The target is a bacterial globin, a member of the family of helical, heme-binding proteins. The site spans its N-terminal stretch, several helices and the loops between them, offering a mix of nonpolar side chains, charged groups and exposed backbone.

Target sequence: MTAVDSASEAVVVEATPYELIGGEAGVRRLADRFYAIMDEEPDASRIRAMHGADLSPIRQLLFEFLSGWLGGPALYFERAEHRCIMSAHRPYPIGEAERDEWMTCMRRAMFDCDITGDMYDLLDRAFLRMANAFRTRPAG

The starting binder is a helical minibinder of 81 residues: DEIELDEEARRILREFEPEVRRLVEFLSGGRDDEELEELVKKNLIAGGPVYDVVMKLEDKGSFKEIKRLVDEIIRRVIRER

Folding the sequences together gives this model.
């Protein structure tokens, strides 16, 4: 149960996820690990193939996006010439398999960054909601 | 740029407001408006509700204007408690 979906049953947080995972350094480490895993993992080949050879630009964009999304500085959204994040995903065939590959990479990245317990559960649910929102193919 | 509040944008904001209201009610207990606003904002960022709205409205206006509308909804709900 996320902290904000049902106020009567929610876990209340006193700090943003950004703060709790280590601020700028923590978010950068998470983005770095995410893309390192995607580059290494044979079972993430679908989503890897949607990226160019050099992951450095997209790694920076993920860091900037997650910064705001987790409660830190809204680096991505305050860029003068950023793309709408939903529109940026529209051209790609993102179905359940691709969503699952994305989640695998993110779950392993969270583990590598020592994100555990309630924070892991909160972020896992939040990342899954986001990953589902980026699907361009119907379930099933 | 100023955001255009078309029917879709108004629907997205209307769907967000009940989440704010439930959280405000849950967290109110003896807090003044400033304390409550800070805590409510943190909990609406946690798990994604604020940025769900931001992402859905991003093609209708600037991030700054969207955030202003989100924050105003939160403050209004707190004032009305």
């Amino acid at each position: 149960m996320t902290a904000v979906d049902s106020a009567s049953e929610a876990v209340v947080v006193e700090a943003t996820p950004y703060e709790l995972i280590g601020g700028e350094a923590g978010v950068r480490r998470l983005a770095d690990r995410f893309y390192a895993i995607m580059d290494e993992e044979p079972d993430a080949s679908r989503i890897r193939a949607m990226h160019g050879a050099d992951l450095s630009p997209i790694r920076q964009l993920l860091f900037e996006f997650l910064s705001g999304w987790l409660g830190g500085p809204a680096l991505y959204f305050e860029r003068a010439e950023h793309r709408c994040i939903m529109s940026a995903h529209r051209p790609y065939p993102i179905g359940e398999a691709e969503r699952d590959e994305w989640m695998t990479c993110m779950r392993r990245a969270m583990f590598d960054c020592d994100i555990t317990g309630d924070m892991y559960d909160l972020l896992d649910r939040a990342f899954l909601r986001m990953a589902n929102a980026f699907r361009t193919r119907p379930a099933g | 740029d100023e955001i255009e509040l078309d029917e879709e944008a108004r629907r997205i904001l209307r769907e967000f407001e009940p989440e704010v209201r439930r959280l405000v009610e849950f967290l109110s207990g003896g807090r003044d408006d400033e304390e409550l606003e800070e805590l409510v904002k943190k909990n609406l960022i946690a798990g994604g509700p604020v940025y769900d709205v931001v992402m859905k409205l991003e093609d209708k206006g600037s991030f700054k204007e969207i955030k202003r509308l989100v924050d105003e909804i939160i403050r209004r709900v707190i004032r009305e408690r």

All structures and effects described here come from computation, and none from experiment. Each variant is built on the baseline, the best design so far, and compared with it.

Problem: Is the variant with D52G and F63L predicted to bind worse than the baseline?

Solution: Yes, far worse. In the baseline, binder Asp52 forms a salt bridge with target Arg129, while binder Phe63, on helix 4, rests against target Ala74, Phe77 and Glu78. The edits remove a charge and an aromatic ring together, and no reliable pose emerges, so this variant cannot apportion the blame.

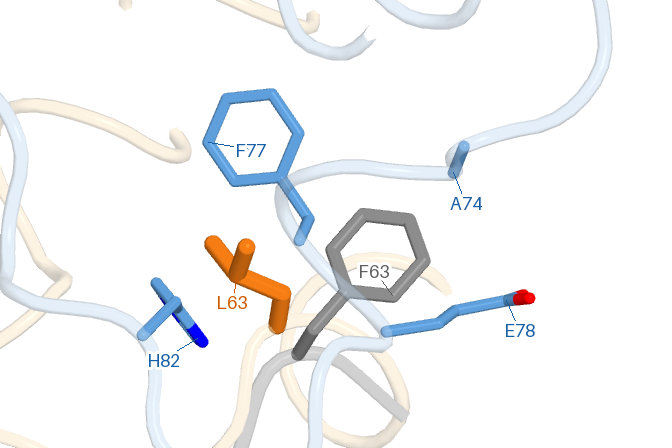
F63L laid onto the baseline pose near Ala74, Phe77, Glu78 and His82, with the old side chain gray, the new one orange and target residues blue. In every panel, a dashed line is a polar contact in that particular model; only those that persist from model to model count as bonds in the text.

Problem: Is the pair E19D and F63K expected to enhance affinity, reduce it or leave it unchanged?

Solution: Predicted affinity falls sharply. Binder Glu19, on helix 1, has no steady partner in this baseline. Lys63 puts a flexible, charged chain where a ring meets target Phe77, making it the likelier culprit, though that is an inference. The complex cannot be modelled with confidence.

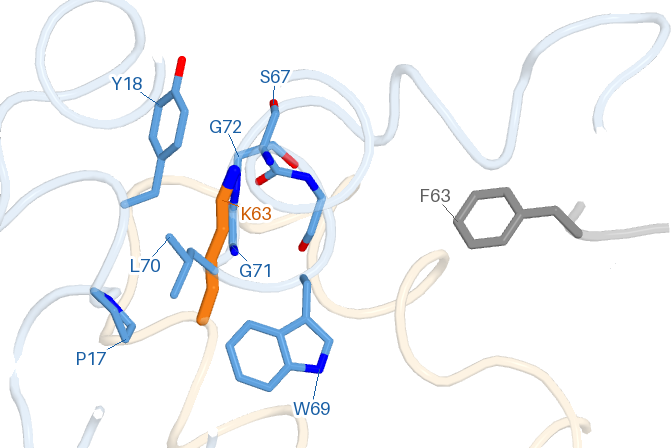
F63K laid onto the baseline pose, with target Pro17, Tyr18 and Ser67 through Gly72.

Problem: Does L27V disrupt the binder's modelled association with the target?

Solution: Yes, severely. Binder Leu27, on helix 1, packs against target Val12. Valine is shorter and less comfortable in a helix, so lost reach or a disturbed fold could explain why no dependable pose remains.

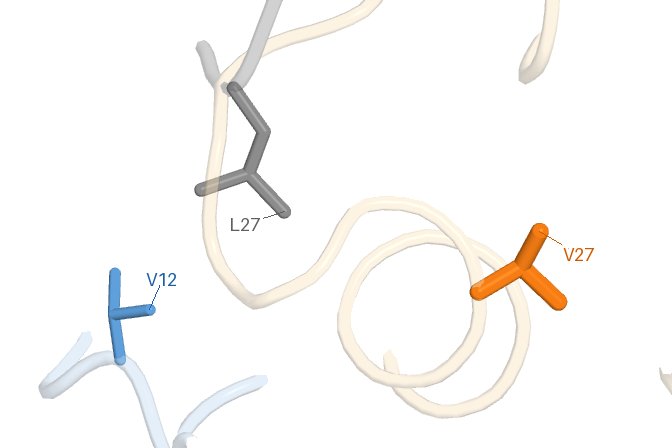
L27V laid onto the baseline pose beside target Val12.

Problem: Is the variant with P49D and D52E a poorer predicted binder than the baseline?

Solution: Yes, by a wide margin. On binder helix 3, Pro49 grazes target Arg129 and Asp52 pairs with it. Two acids near an arginine might seem attractive, but they may also repel each other, and removing proline changes the backbone's preferences. The pose is too uncertain to tell.

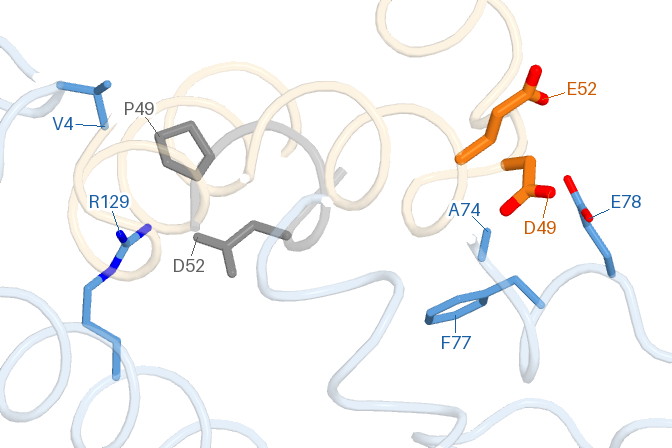
P49D and D52E laid onto the baseline pose, with target Val4, Ala74, Phe77, Glu78 and Arg129.

Problem: How should F26D with K42R be categorised for predicted affinity?

Solution: Affinity-reducing. Binder Phe26 covers target Val12, whereas Asp26 finds no steady contact. On binder helix 2, Arg42 keeps lysine's hydrogen bond to the target Glu14 backbone and packs on that residue, but leaves Ala15 and Thr16. Binder Leu39 also loses target Glu14, and binder Ile45 loses target Gly71. Thinner packing plausibly explains the decline, though either edit could contribute.

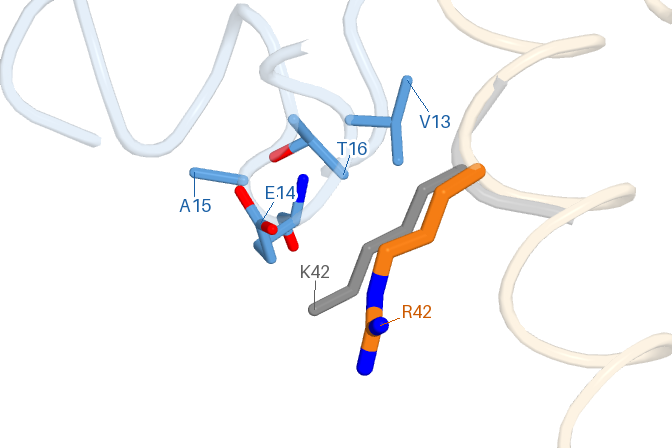
K42R beside target Val13, Glu14, Ala15 and Thr16.

Problem: Are F26V and M55S together predicted to disrupt association?

Solution: Yes, badly, and no credible pose is found. Binder Met55, on helix 3, fills a nonpolar pocket made by target Phe65, Phe77, Ile85, Met86 and Phe134. Small, polar serine would leave it largely empty, while Val26 offers target Val12 less surface than phenylalanine does. Both losses may matter.

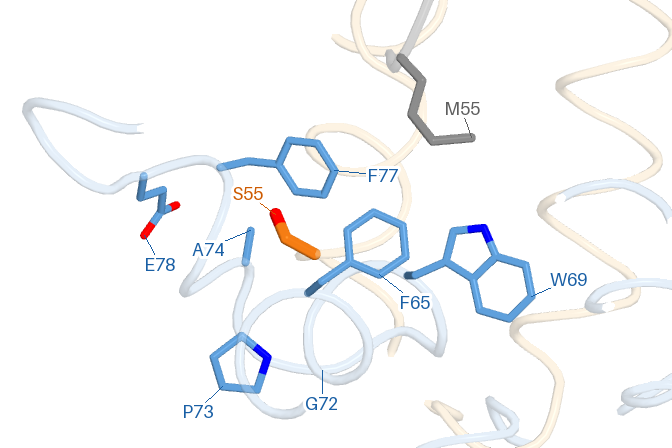
M55S laid onto the baseline pose, with target residues including Phe65, Trp69 and Phe77.

Problem: Is the D52E variant expected to bind worse than the baseline?

Solution: Yes, it is worse. Binder Glu52 keeps the salt bridge to target Arg129 and adds packing there, as does binder Pro49, while binder Met55 gains target Trp69. However, binder Gly47 loses its backbone hydrogen bond to Arg129, and binder Asn43 and Ile45 lose packing on target Val13 and Gly71. The longer acid seems to keep its partner at the expense of helix 2's fit.

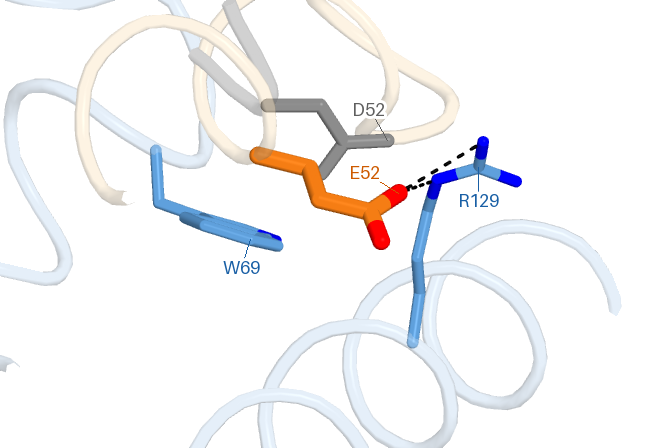
D52E with target Trp69 and Arg129.

Problem: Does E58D count as affinity-enhancing, affinity-reducing or affinity-neutral in the prediction?

Solution: Affinity-enhancing, and it becomes the baseline. On binder helix 3, Asp58 retains glutamate's packing on target Phe77 and Cys84 and its hydrogen bond to His82. It gives up a hydrogen bond to the Ile85 backbone but now packs on His82 too. Binder Met55 gains target Met130 and binder Asp59 gains target Cys84, although the bond from binder Gly47 to target Arg129 goes. The shorter acid may let the helix settle closer.

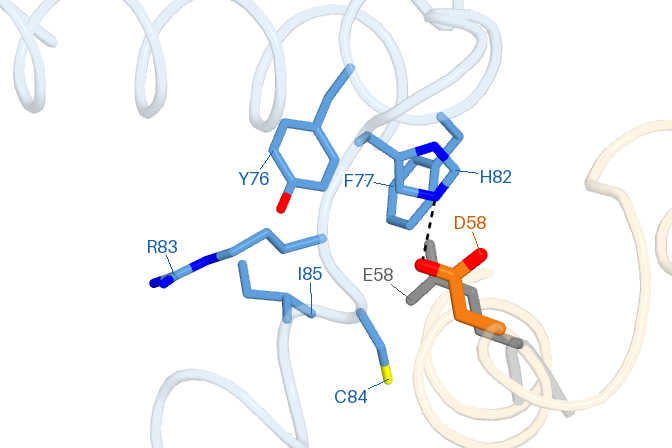
E58D among target Tyr76, Phe77, His82, Arg83, Cys84 and Ile85.

Problem: Do F26L and V54A disrupt the computed association?

Solution: Yes, heavily. In the new baseline, binder Phe26 lies against target Ala10 and Val12, and binder Val54, on helix 3, against target Phe77. Both replacements are nonpolar but smaller, and may loosen two separate patches at once. No trustworthy pose is available to confirm this.

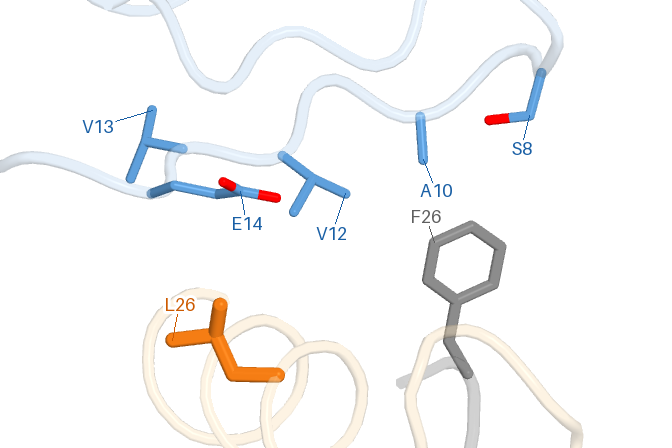
F26L laid onto the baseline pose near target Ser8, Ala10, Val12, Val13 and Glu14.

Problem: With F63L alone, is predicted binding worse than the baseline's?

Solution: Yes, much worse, and the placement is uncertain. This edit is therefore damaging even with binder Asp52 intact. Leucine is hydrophobic, but apparently cannot replace a broad, flat ring against target Ala74, Phe77 and Glu78.

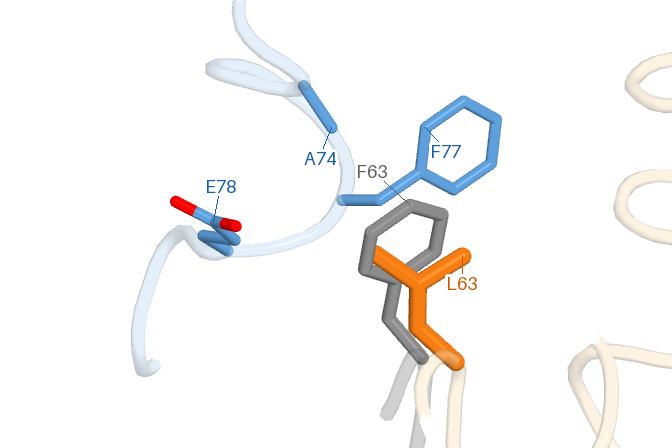
F63L with target Ala74, Phe77 and Glu78.

Problem: Which way does V54L move predicted affinity, if at all?

Solution: Steeply down, leaving no reliable pose. Binder Val54 touches target Phe77, and leucine adds length and shifts the branch point. Since the variant containing Ala54 also fares badly, this spot may need valine's particular shape, though only the leucine edit is tested alone.

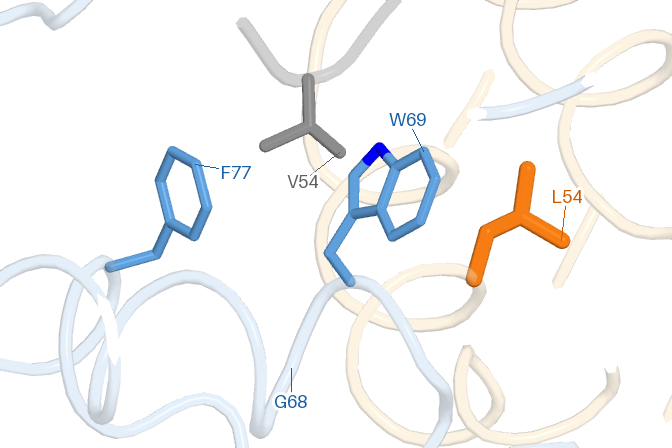
V54L laid onto the baseline pose near target Gly68, Trp69 and Phe77.

Problem: Is association expected to suffer with I45S and P49I?

Solution: Yes, greatly. Binder Ile45 brushes target Gly68 through Gly71, while Ser45 brushes only Trp69. Ile49, like proline, just reaches target Arg129. Binder Glu19 loses the salt bridge it makes to Arg129 in this baseline, and binder Leu39 leaves target Glu14. In return, binder Lys42 gains target Val13 and binder Gly47 regains its bond to Arg129. These modest exchanges do not explain so large a drop.

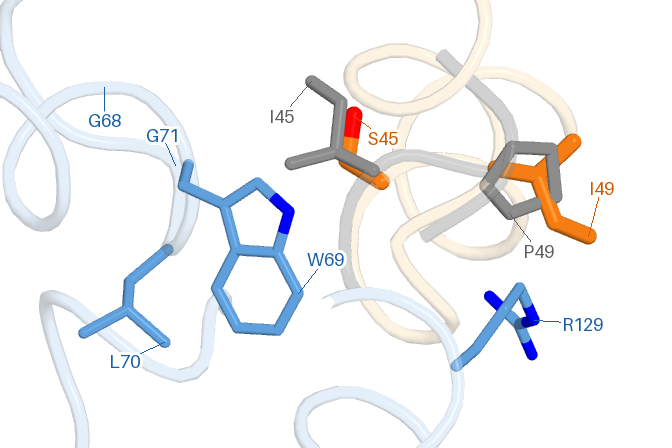
I45S and P49I with target Gly68 through Gly71 and Arg129.

Problem: Is the D58N variant modelled as a weaker binder than the baseline?

Solution: Yes, far weaker, with no convincing pose. Binder Asp58 sits against target Phe77, His82 and Cys84 and hydrogen-bonds to the histidine. Asparagine is almost the same size but neutral. Both acids support a defined complex, which suggests that the carboxylate matters.

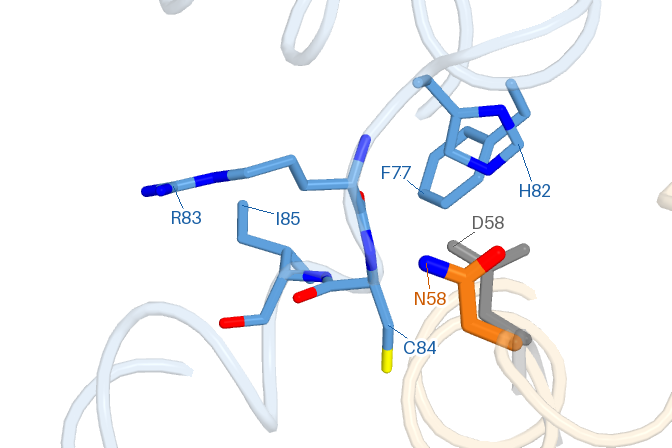
D58N laid onto the baseline pose near target Phe77 and His82 through Ile85.

Problem: What is the predicted affinity category of L39I?

Solution: Roughly affinity-neutral, so the baseline keeps leucine. On binder helix 2, Leu39 packs on target Glu14, while Ile39 lightly touches Val12, Val13 and Glu14. Several glancing contacts seem to be worth about as much as one firmer one.

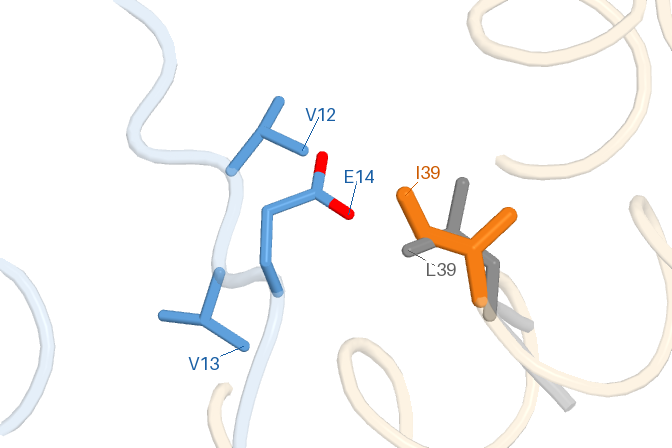
L39I beside target Val12, Val13 and Glu14.

Problem: Does F63P disrupt association in the model?

Solution: Yes, strongly. Binder Pro63 still meets target Phe77 and picks up His82, but abandons Ala74 and Glu78. Binder Gly47 bonds to target Arg129 again and binder Tyr51 gains target Phe65, while binder Glu19 loses its salt bridge. As with leucine and lysine, the missing aromatic face is a likely cause, and proline may also strain helix 4.

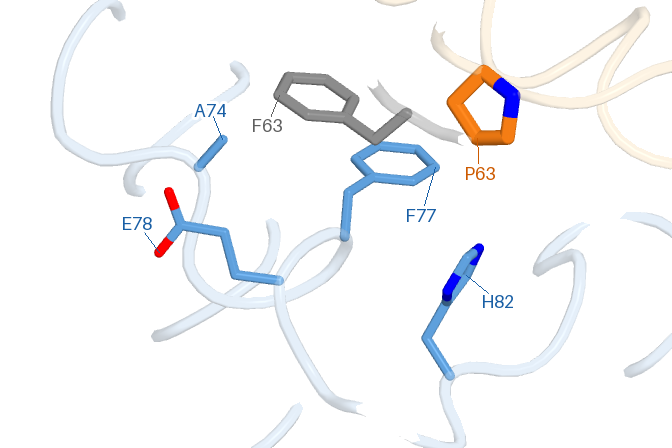
F63P with target Ala74, Phe77, Glu78 and His82.

Problem: Is the variant with E19Y and P49V predicted to bind worse than the baseline?

Solution: No, it is better, and both edits are kept. Binder Tyr19 replaces glutamate's salt bridge to target Arg129 with a hydrogen bond and packs on target Val4. Binder Val49 also packs on Val4, where proline only grazed Arg129. Binder Leu23 and Phe26 gain target Ala3 and Ala7, and binder Gly47 recovers its bond to Arg129, although binder Asp52 loses its salt bridge. Together, the edits appear to create a nonpolar resting place for the target's N-terminus, but neither can be credited alone.

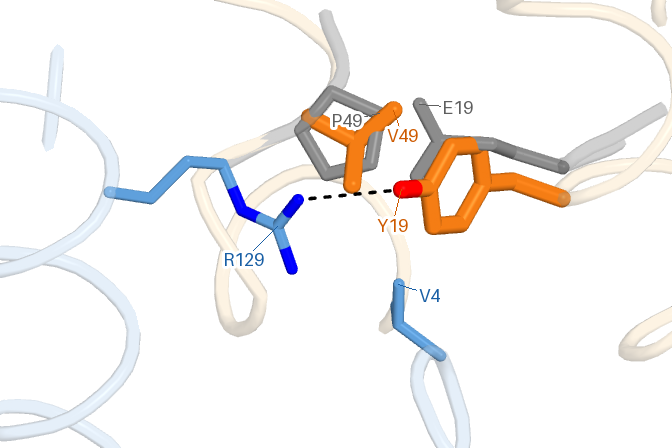
E19Y and P49V with target Val4 and Arg129.

The best design overall carries E58D, E19Y and P49V. It has a confidently modelled interface and is predicted to bind far better than the starting binder.

Final sequence: DEIELDEEARRILREFEPYVRRLVEFLSGGRDDEELEELVKKNLIAGGVVYDVVMKLDDKGSFKEIKRLVDEIIRRVIRER

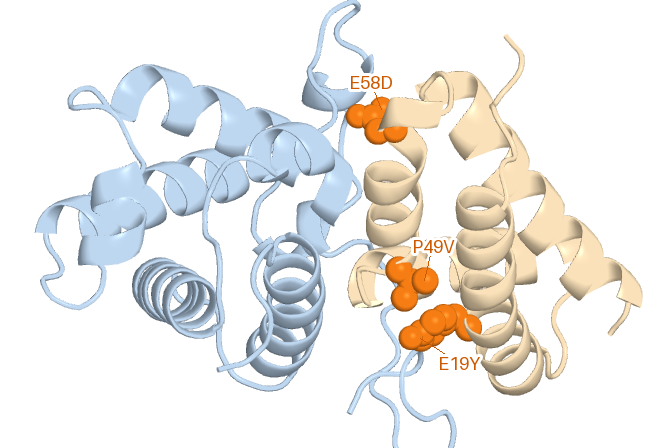
The final complex, with the target pale blue, the binder pale orange and the changed side chains as orange spheres.

The predictions favor a binder that covers two regions of this globin. Around target Phe77, they favor an aromatic ring at binder position 63, a compact valine at 54 and a short acid at 58 facing target His82. Binder Met55 supplies a long nonpolar chain for the neighboring pocket, and binder Tyr51, never edited, packs on target Gly68, Trp69 and Phe77.

Along the target's N-terminal stretch, they favor large hydrophobic side chains at binder positions 26 and 27 against Val12, and the Tyr19 and Val49 pair against Val4. Binder Arg22, Lys42 and Asn43 hydrogen-bond to the target backbone, and position 39 accepts leucine or isoleucine. Target Arg129 is served by hydrogen bonds from binder Tyr19 and Gly47, with no salt bridge in the final model.

The changes to avoid, on these predictions, are replacing the ring at binder position 63, neutralising Asp58, enlarging Val54, shortening Leu27 and lengthening Asp52. Shrinking Phe26, Ile45, Val54 or Met55 also looks risky, although those edits appear only in pairs.